# Mutating a minibinder against a Sel1 repeat protein

The target is a Sel1 repeat family protein from Rhodobacterales.

Target sequence: MLAQDGVIDTPEAALEYFERAAKDGEHAAYRASAILLDEGRGVPRDPERAANLLLRGVAEDRGTLIKHLTEATNEWSRDTLMAVQQRLKTAGFYASAVDGLPGPNFTSALTRWRNGGFNADVLVN

Starting binder: QSPLEKLRERLMIKLGIAATLMERARRRGREEEFEEDFGEEYLTPKEREAILRLARAYIDGKISFEEAVRILMEELANQ

Structure prediction before any mutation:
């Protein structure tokens, strides 16, 4: 009988549990969910959904997730970072090229997104 | 659902989050940085230590995920 309660052994269940935990204030779950979607580990890759989770995490956490987006080269796939940049651009926080490359304008946009107030409607889907 | 079942689910999820983040950090050579930051805002020092230790043991292949959850329950359920 499959009475396993392990979230990790069923990747689809893990993603659902992680997103629920994020809503309950475990902000590290935003990054964990985004990692699964960025890498496609047990779920299809979905850079758009990863970008939504990352931007929710930037808005809601203590400021740690910005560092993971901006300070380490090659932490995230390029198309995931482009999806983040595009959402920030659509929301009016980012005016530079959507190229998936971190830089001062990307860091500034993430910071203003976080400090400029909640705008969850831009993160549709 | 009983209080123990709810606690088990919460600890299972926390362990899964830690393992996911730790594995990514390890592949990037940033495991120490991860451990300095994980769970600081919402875990007690005892909870944080147990979760990190058991996630590491799971990732190292020393115990199964189910065993890690069981041990975590034993260490934390009597607080």
């Amino acid at each position: 009988m499959l009475a396993q309660d392990g979230v990790i052994d069923t990747p689809e269940a893990a993603l659902e549990y992680f997103e629920r935990a994020a809503k309950d204030g475990e902000h590290a779950a935003y990054r964990a969910s985004a990692i699964l979607l960025d890498e496609g580990r047990g779920v299809p890759r979905d850079p758009e959904r990863a970008a939504n989770l990352l931007l929710r995490g930037v808005a809601e956490d203590r400021g740690t997730l910005i560092k993971h987006l901006t300070e380490a080269t090659n932490e995230w796939s390029r198309d995931t970072l482009m999806a983040v940049q595009q959402r920030l651009k659509t929301a009016g926080f980012y005016a530079s090229a959507v190229d998936g490359l971190p830089g001062p304008n990307f860091t500034s946009a993430l910071t203003r997104w976080r400090n400029g107030g909640f705008n969850a409607d831009v993160l549709v889907n | 659902q009983s209080p123990l079942e709810k606690l088990r689910e919460r600890l299972m999820i926390k362990l899964g989050i830690a393992a996911t983040l730790m594995e990514r950090a390890r592949r990037r050579g940033r495991e120490e940085e991860f451990e300095e930051d994980f769970g600081e805002e919402y875990l007690t020092p005892k909870e944080r230590e147990a979760i990190l230790r058991l996630a590491r043991a799971y990732i190292d292949g020393k115990i199964s995920f189910e065993e890690a959850v069981r041990i975590l329950m034993e260490e934390l359920a009597n607080q």

Nothing here is measured; all structures and effects on binding are predictions.

## 1. Thr20Gln + Arg28Met

With Thr20Gln + Arg28Met, predicted binding goes down from the starting design, our first reference. On binder helix 1, Gln20 trades the target's Ile35 for Leu36 and hydrogen-bonds to its Ala32 backbone, while Met28 meets its Glu75. Binder Arg24 loses a salt bridge to target Asp38, which may outweigh these gains.

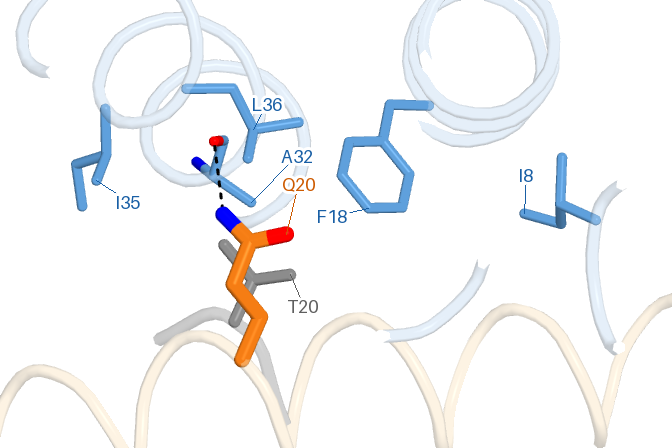
Thr20Gln, old side chain gray and new orange, with target Ala32, Ile35 and Leu36 in blue. Here and below, any dashes link polar atoms that lie close in one sampled model; the text counts only contacts that most of the models share.

## 2. Ile13Tyr + Arg30Ile

Ile13Tyr + Arg30Ile has lower computed affinity than the reference. Tyr13 reaches beyond target Tyr17 to Ala21, Asp24 and Glu26, but the pose shifts, perhaps to fit the ring. The salt bridges from binder Glu9 and Arg30 to target Arg20 and Glu75, respectively, disappear.

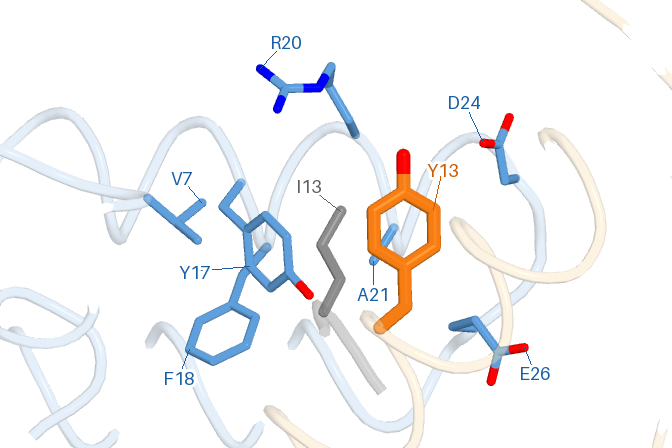
Ile13Tyr beside target Tyr17, Ala21, Asp24 and Glu26.

## 3. Thr20Leu + Tyr58Trp

The Thr20Leu + Tyr58Trp mutant is predicted to underperform the reference. Trp58, on helix 3, gains contact with the target's N-terminal stretch. However, Leu20 exchanges target Ile35 for Leu36, as glutamine did, and binder Arg24 again loses target Asp38. Longer side chains may fit poorly at position 20.

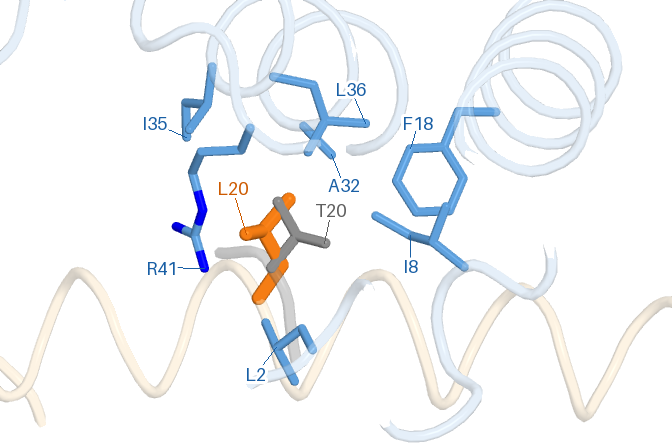
Thr20Leu near target Ala32, Ile35 and Leu36.

## 4. Arg24His + Glu66Ser

Arg24His + Glu66Ser is expected to raise affinity, and this mutant becomes the reference. His24 gives up arginine's salt bridges to target Asp38, Glu39 and Glu75, yet still rests on Ile35 and hydrogen-bonds to the Glu75 backbone. Ser66, on helix 4, only grazes target Asp5. A compact ring at 24 might help, as might removing negative charge near an acidic target loop.

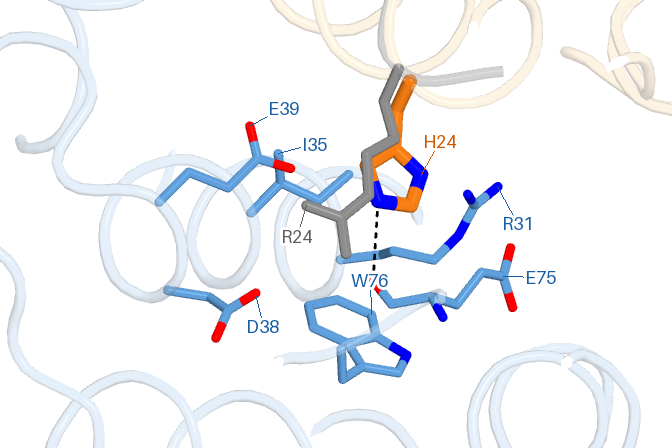
Arg24His among target Ile35, Asp38, Glu39 and Glu75.

## 5. Leu21Phe + Asp37Ser

With Leu21Phe + Asp37Ser, the modelled binder grips the target better, and both mutations join the reference. Leu21 touched target Arg31 and Ala32; phenylalanine also covers Ala28 and Ile35. The small alanines plausibly leave room for a broad, nonpolar ring. Position 37, on helix 2, has no lasting target contact before or after, so Phe21 is the likelier contributor, though it is not tested alone.

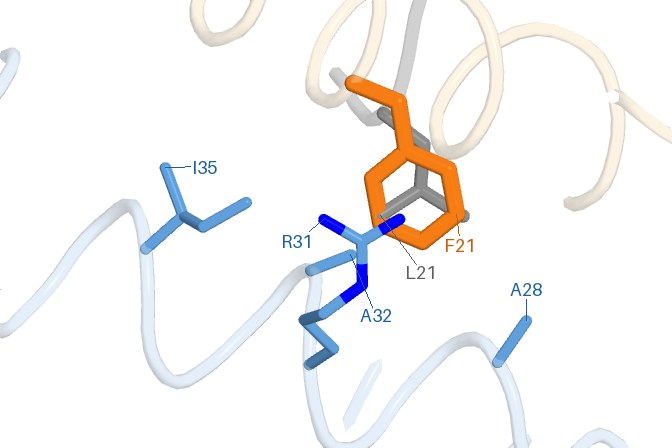
Leu21Phe against target Ala28, Arg31, Ala32 and Ile35.

## 6. Glu9Asp + Thr20Ser

What Glu9Asp + Thr20Ser does is sharply reduce predicted binding. Asp9 keeps the charge but seems too short to bridge to target Arg20. Ser20, lacking threonine's methyl group, merely brushes target Ala32 and Ile35.

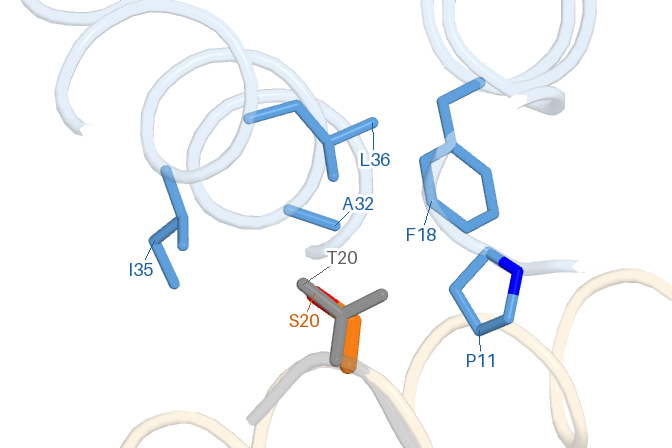
Thr20Ser near target Phe18, Ala32 and Ile35.

## 7. Ile13Leu + His24Tyr

Predicted binding with Ile13Leu + His24Tyr falls far below the reference. Ile13 had rested on target Tyr17 and Ala21, and His24 on target Ile35 and Glu75. The mutant cannot be placed reliably, so contacts cannot explain the drop.

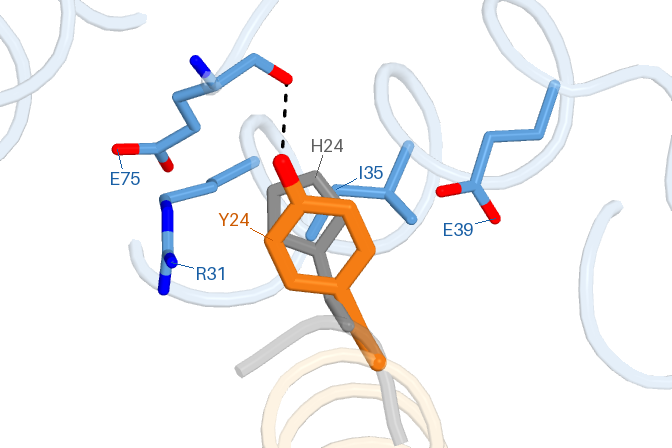
His24Tyr with target Arg31, Ile35, Glu39 and Glu75.

## 8. Glu9Lys + Arg30Tyr

Glu9Lys + Arg30Tyr leaves computed affinity diminished. Tyr30, on helix 2, gains a hydrogen bond to target Glu75. Lys9 lies against target Tyr17 but cannot pair with the positively charged Arg20, and that lost salt bridge is the likelier cost.

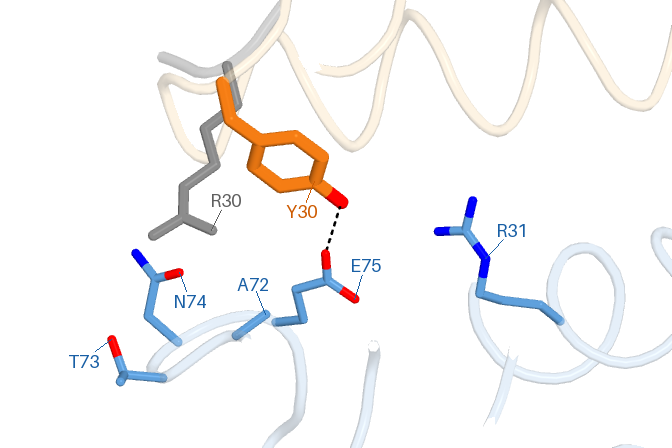
Arg30Tyr beside target Ala72, Thr73, Asn74 and Glu75.

## 9. Gly16His + Phe65Tyr

The binder with Gly16His + Phe65Tyr falls short of the reference in the prediction. Where glycine hardly reached target Phe18, histidine presses against Ile8, Ala14 and Phe18. Tyr65 keeps target Ile8 and adds Asp9. Extra contact need not be favorable: histidine may crowd the helix, or the hydroxyl may be costly to bury.

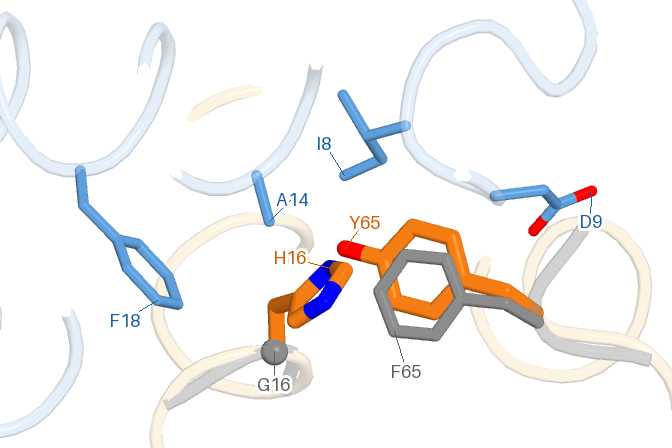
Gly16His and Phe65Tyr with target Ile8, Asp9, Ala14 and Phe18.

## 10. Phe21Tyr + Arg30Ile

Phe21Tyr + Arg30Ile is expected to lower affinity. Tyr21 keeps phenylalanine's partners and adds a hydrogen bond to the target's Ala28 backbone, while Ile30 meets its Glu75. These contacts do not explain the loss, though a hydroxyl may suit this largely nonpolar patch poorly.

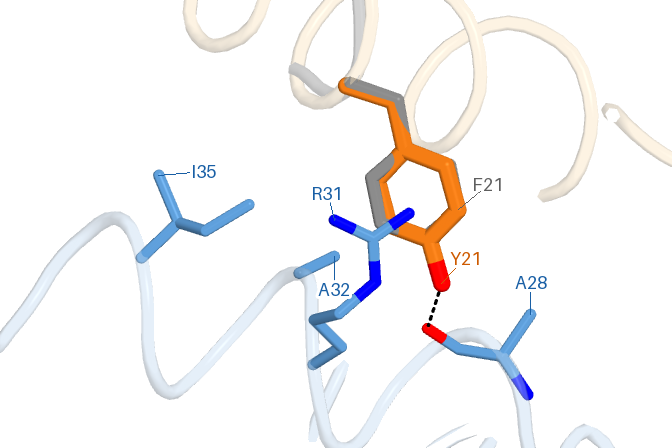
Phe21Tyr against target Ala28, Arg31, Ala32 and Ile35.

## 11. Arg28Val + Ser66Phe

With Arg28Val + Ser66Phe, the modelled grip is about the same, and the reference stays. Val28 loses the salt bridge to target Glu39 but remains against Asn74 and Glu75. Phe66 gives up the hydrogen bond that serine makes to target Asp9 in the reference. Neither lost interaction appears essential.

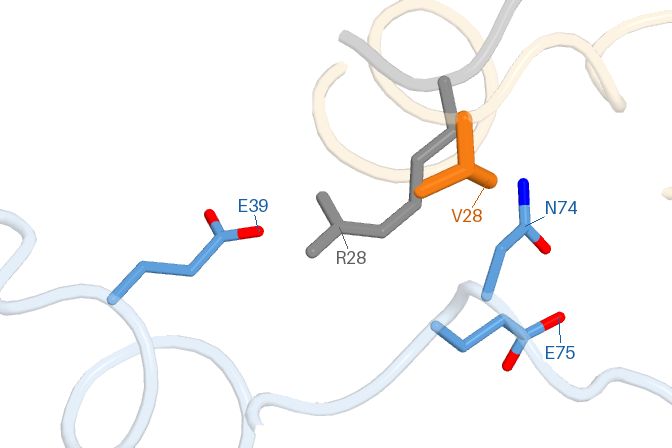
Arg28Val near target Glu39, Asn74 and Glu75.

## 12. Phe21Glu + Glu23Gln

The predicted effect of Phe21Glu + Glu23Gln is to reduce binding. Glu21 pairs with target Arg31 but abandons the nonpolar surface the ring covered, probably a poor exchange. The salt bridges from binder positions 23 and 9 to target Arg41 and Arg20, respectively, also go.

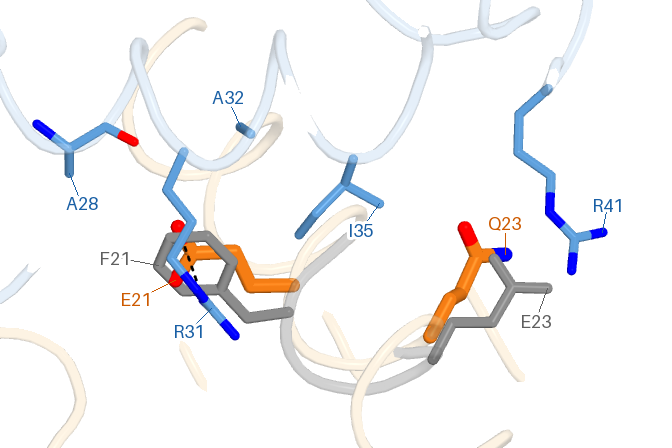
Phe21Glu and Glu23Gln with target Arg31, Ile35 and Arg41.

## 13. Thr20Ser + Arg28Leu

With Thr20Ser + Arg28Leu, computed binding goes down. Ser20 again scarcely reaches target Ala32 and Ile35, while Leu28 keeps target Glu75 but loses the bonds to Glu39 and Asn74. Since the Val28 mutant was tolerated, the missing methyl at 20 is the stronger suspect.

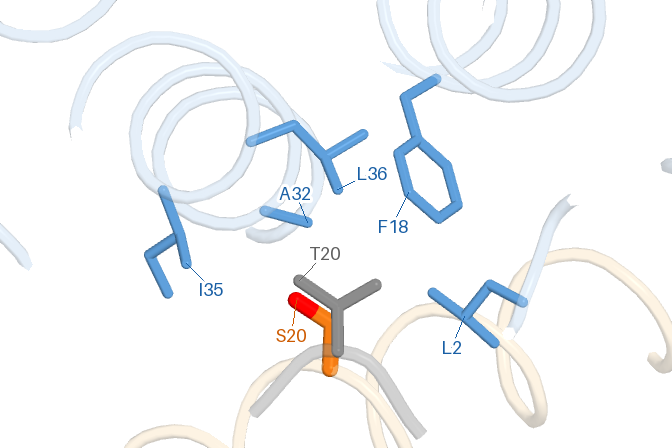
Thr20Ser beside target Ala32, Ile35 and Leu36.

## 14. His24Arg + Tyr42Gly

His24Arg + Tyr42Gly has lower predicted affinity than the reference. Arg24 recovers its salt bridges to target Asp38, Glu39 and Glu75, but binder Met12 loses target Val7. Glycine removes the binder loop's faint contact with target Glu26 and Ala28 and may loosen that loop, so either mutation could be responsible.

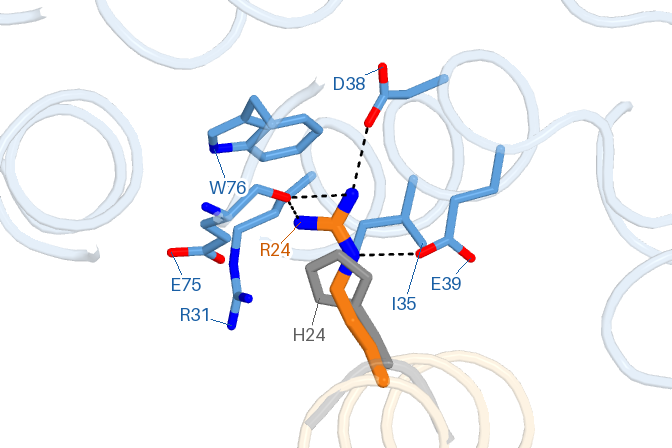
His24Arg among target Asp38, Glu39, Glu75 and Trp76.

## 15. Arg27Glu + Arg28Lys

The Arg27Glu + Arg28Lys mutant is predicted to match the reference and is not carried forward. Glu27 turns a repulsion from target Arg41 into a salt bridge, but now sits near the target's negative Glu39, so the effects may cancel. Lys28 preserves arginine's interactions.

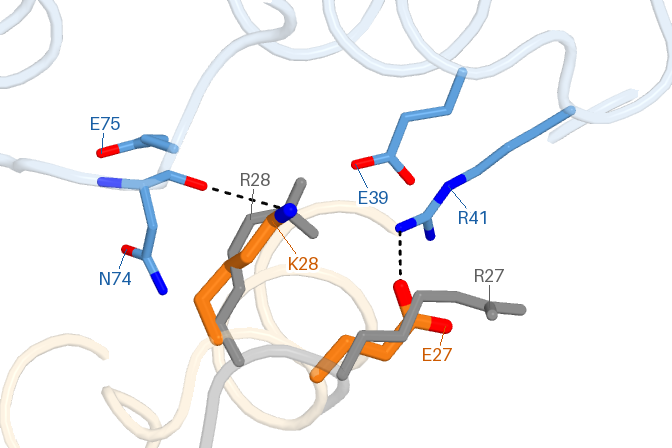
Arg27Glu and Arg28Lys with target Glu39, Arg41, Asn74 and Glu75.

## 16. Arg27Tyr + Phe65Tyr

Arg27Tyr + Phe65Tyr is expected to weaken affinity. Tyr27 loses touch with target Arg41, and Tyr65 sits on target Ile8 as phenylalanine did. Binder Glu9 also loses its bridge to target Arg20, which may contribute.

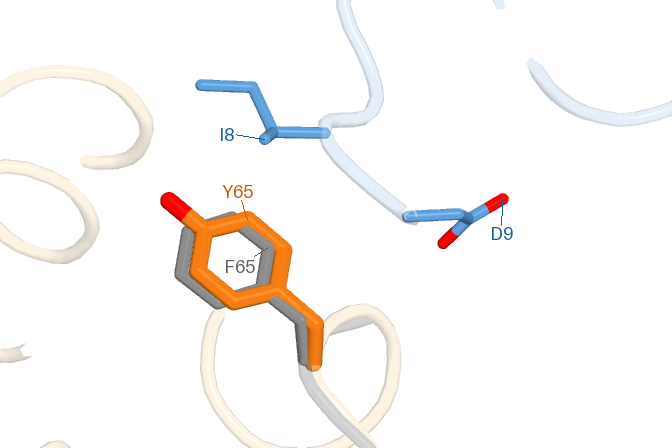
Phe65Tyr beside target Ile8 and Asp9.

## 17. Ile13Val + His24Arg

With Ile13Val + His24Arg, the modelled binder grips less well. Val13 still touches target Tyr17 and Ala21, and Arg24 bridges to target Glu75. However, binder Met12, Arg27 and Arg28 lose their respective interactions with target Val7, Arg41 and Glu39. The first two losses also accompanied Arg24 in mutant 14, suggesting that arginine unsettles the helix's seating.

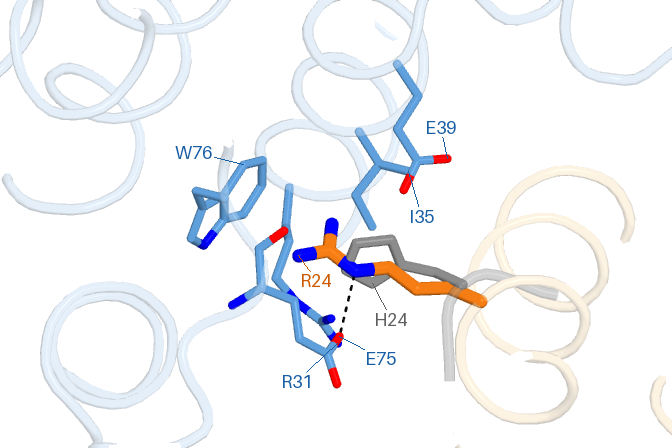
His24Arg near target Ile35, Glu39 and Glu75.

## 18. Phe21Arg + Arg27His

What Phe21Arg + Arg27His does is greatly reduce predicted binding. Arg21 gives up target Ala28, Ala32 and Ile35 and puts a positive charge beside Arg31, probably combining lost burial with repulsion. His27 no longer holds target Arg41.

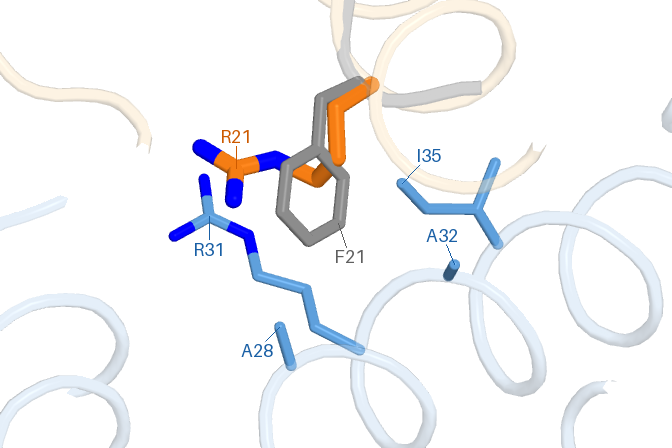
Phe21Arg against target Ala28, Arg31, Ala32 and Ile35.

## The resulting design and what the target wants

The best design is mutant 5, which carries Leu21Phe + Arg24His + Asp37Ser + Glu66Ser. It is predicted to bind better than the start, with a confidently modelled interface.

Final sequence: QSPLEKLRERLMIKLGIAATFMEHARRRGREEEFEESFGEEYLTPKEREAILRLARAYIDGKISFSEAVRILMEELANQ

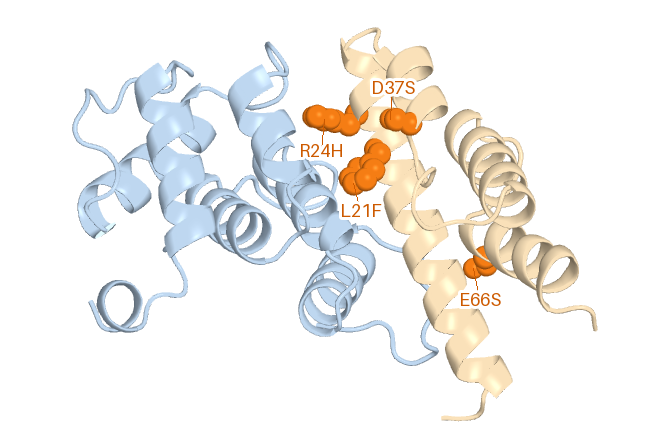
The final complex, target pale blue and binder pale orange, with side chains that differ from the start as orange spheres.

The predictions favor a nonpolar face on binder helix 1, with Met12, Ile13 and Ile17 covering the target around Val7, Tyr17 and Phe18, supported by helix 4's Phe65 on target Ile8. Around target Ile35, they favor a small branched threonine at 20, a nonpolar aromatic ring at 21 and a compact histidine at 24 that reaches the target's Glu75 backbone. At the edge, position 9 does best as a glutamate, long enough to pair with target Arg20, while positions 27, 28 and 66 tolerate some changes.

Because the mutations come in pairs, each preference is an inference. With that caution, the predictions argue against charge or a hydroxyl at 21, lengthening or trimming Thr20, replacing Ile13, bulk at 16, arginine or tyrosine at 24, and tyrosine at 65. Preserving the close nonpolar fit appears to matter more than adding salt bridges or hydrogen bonds.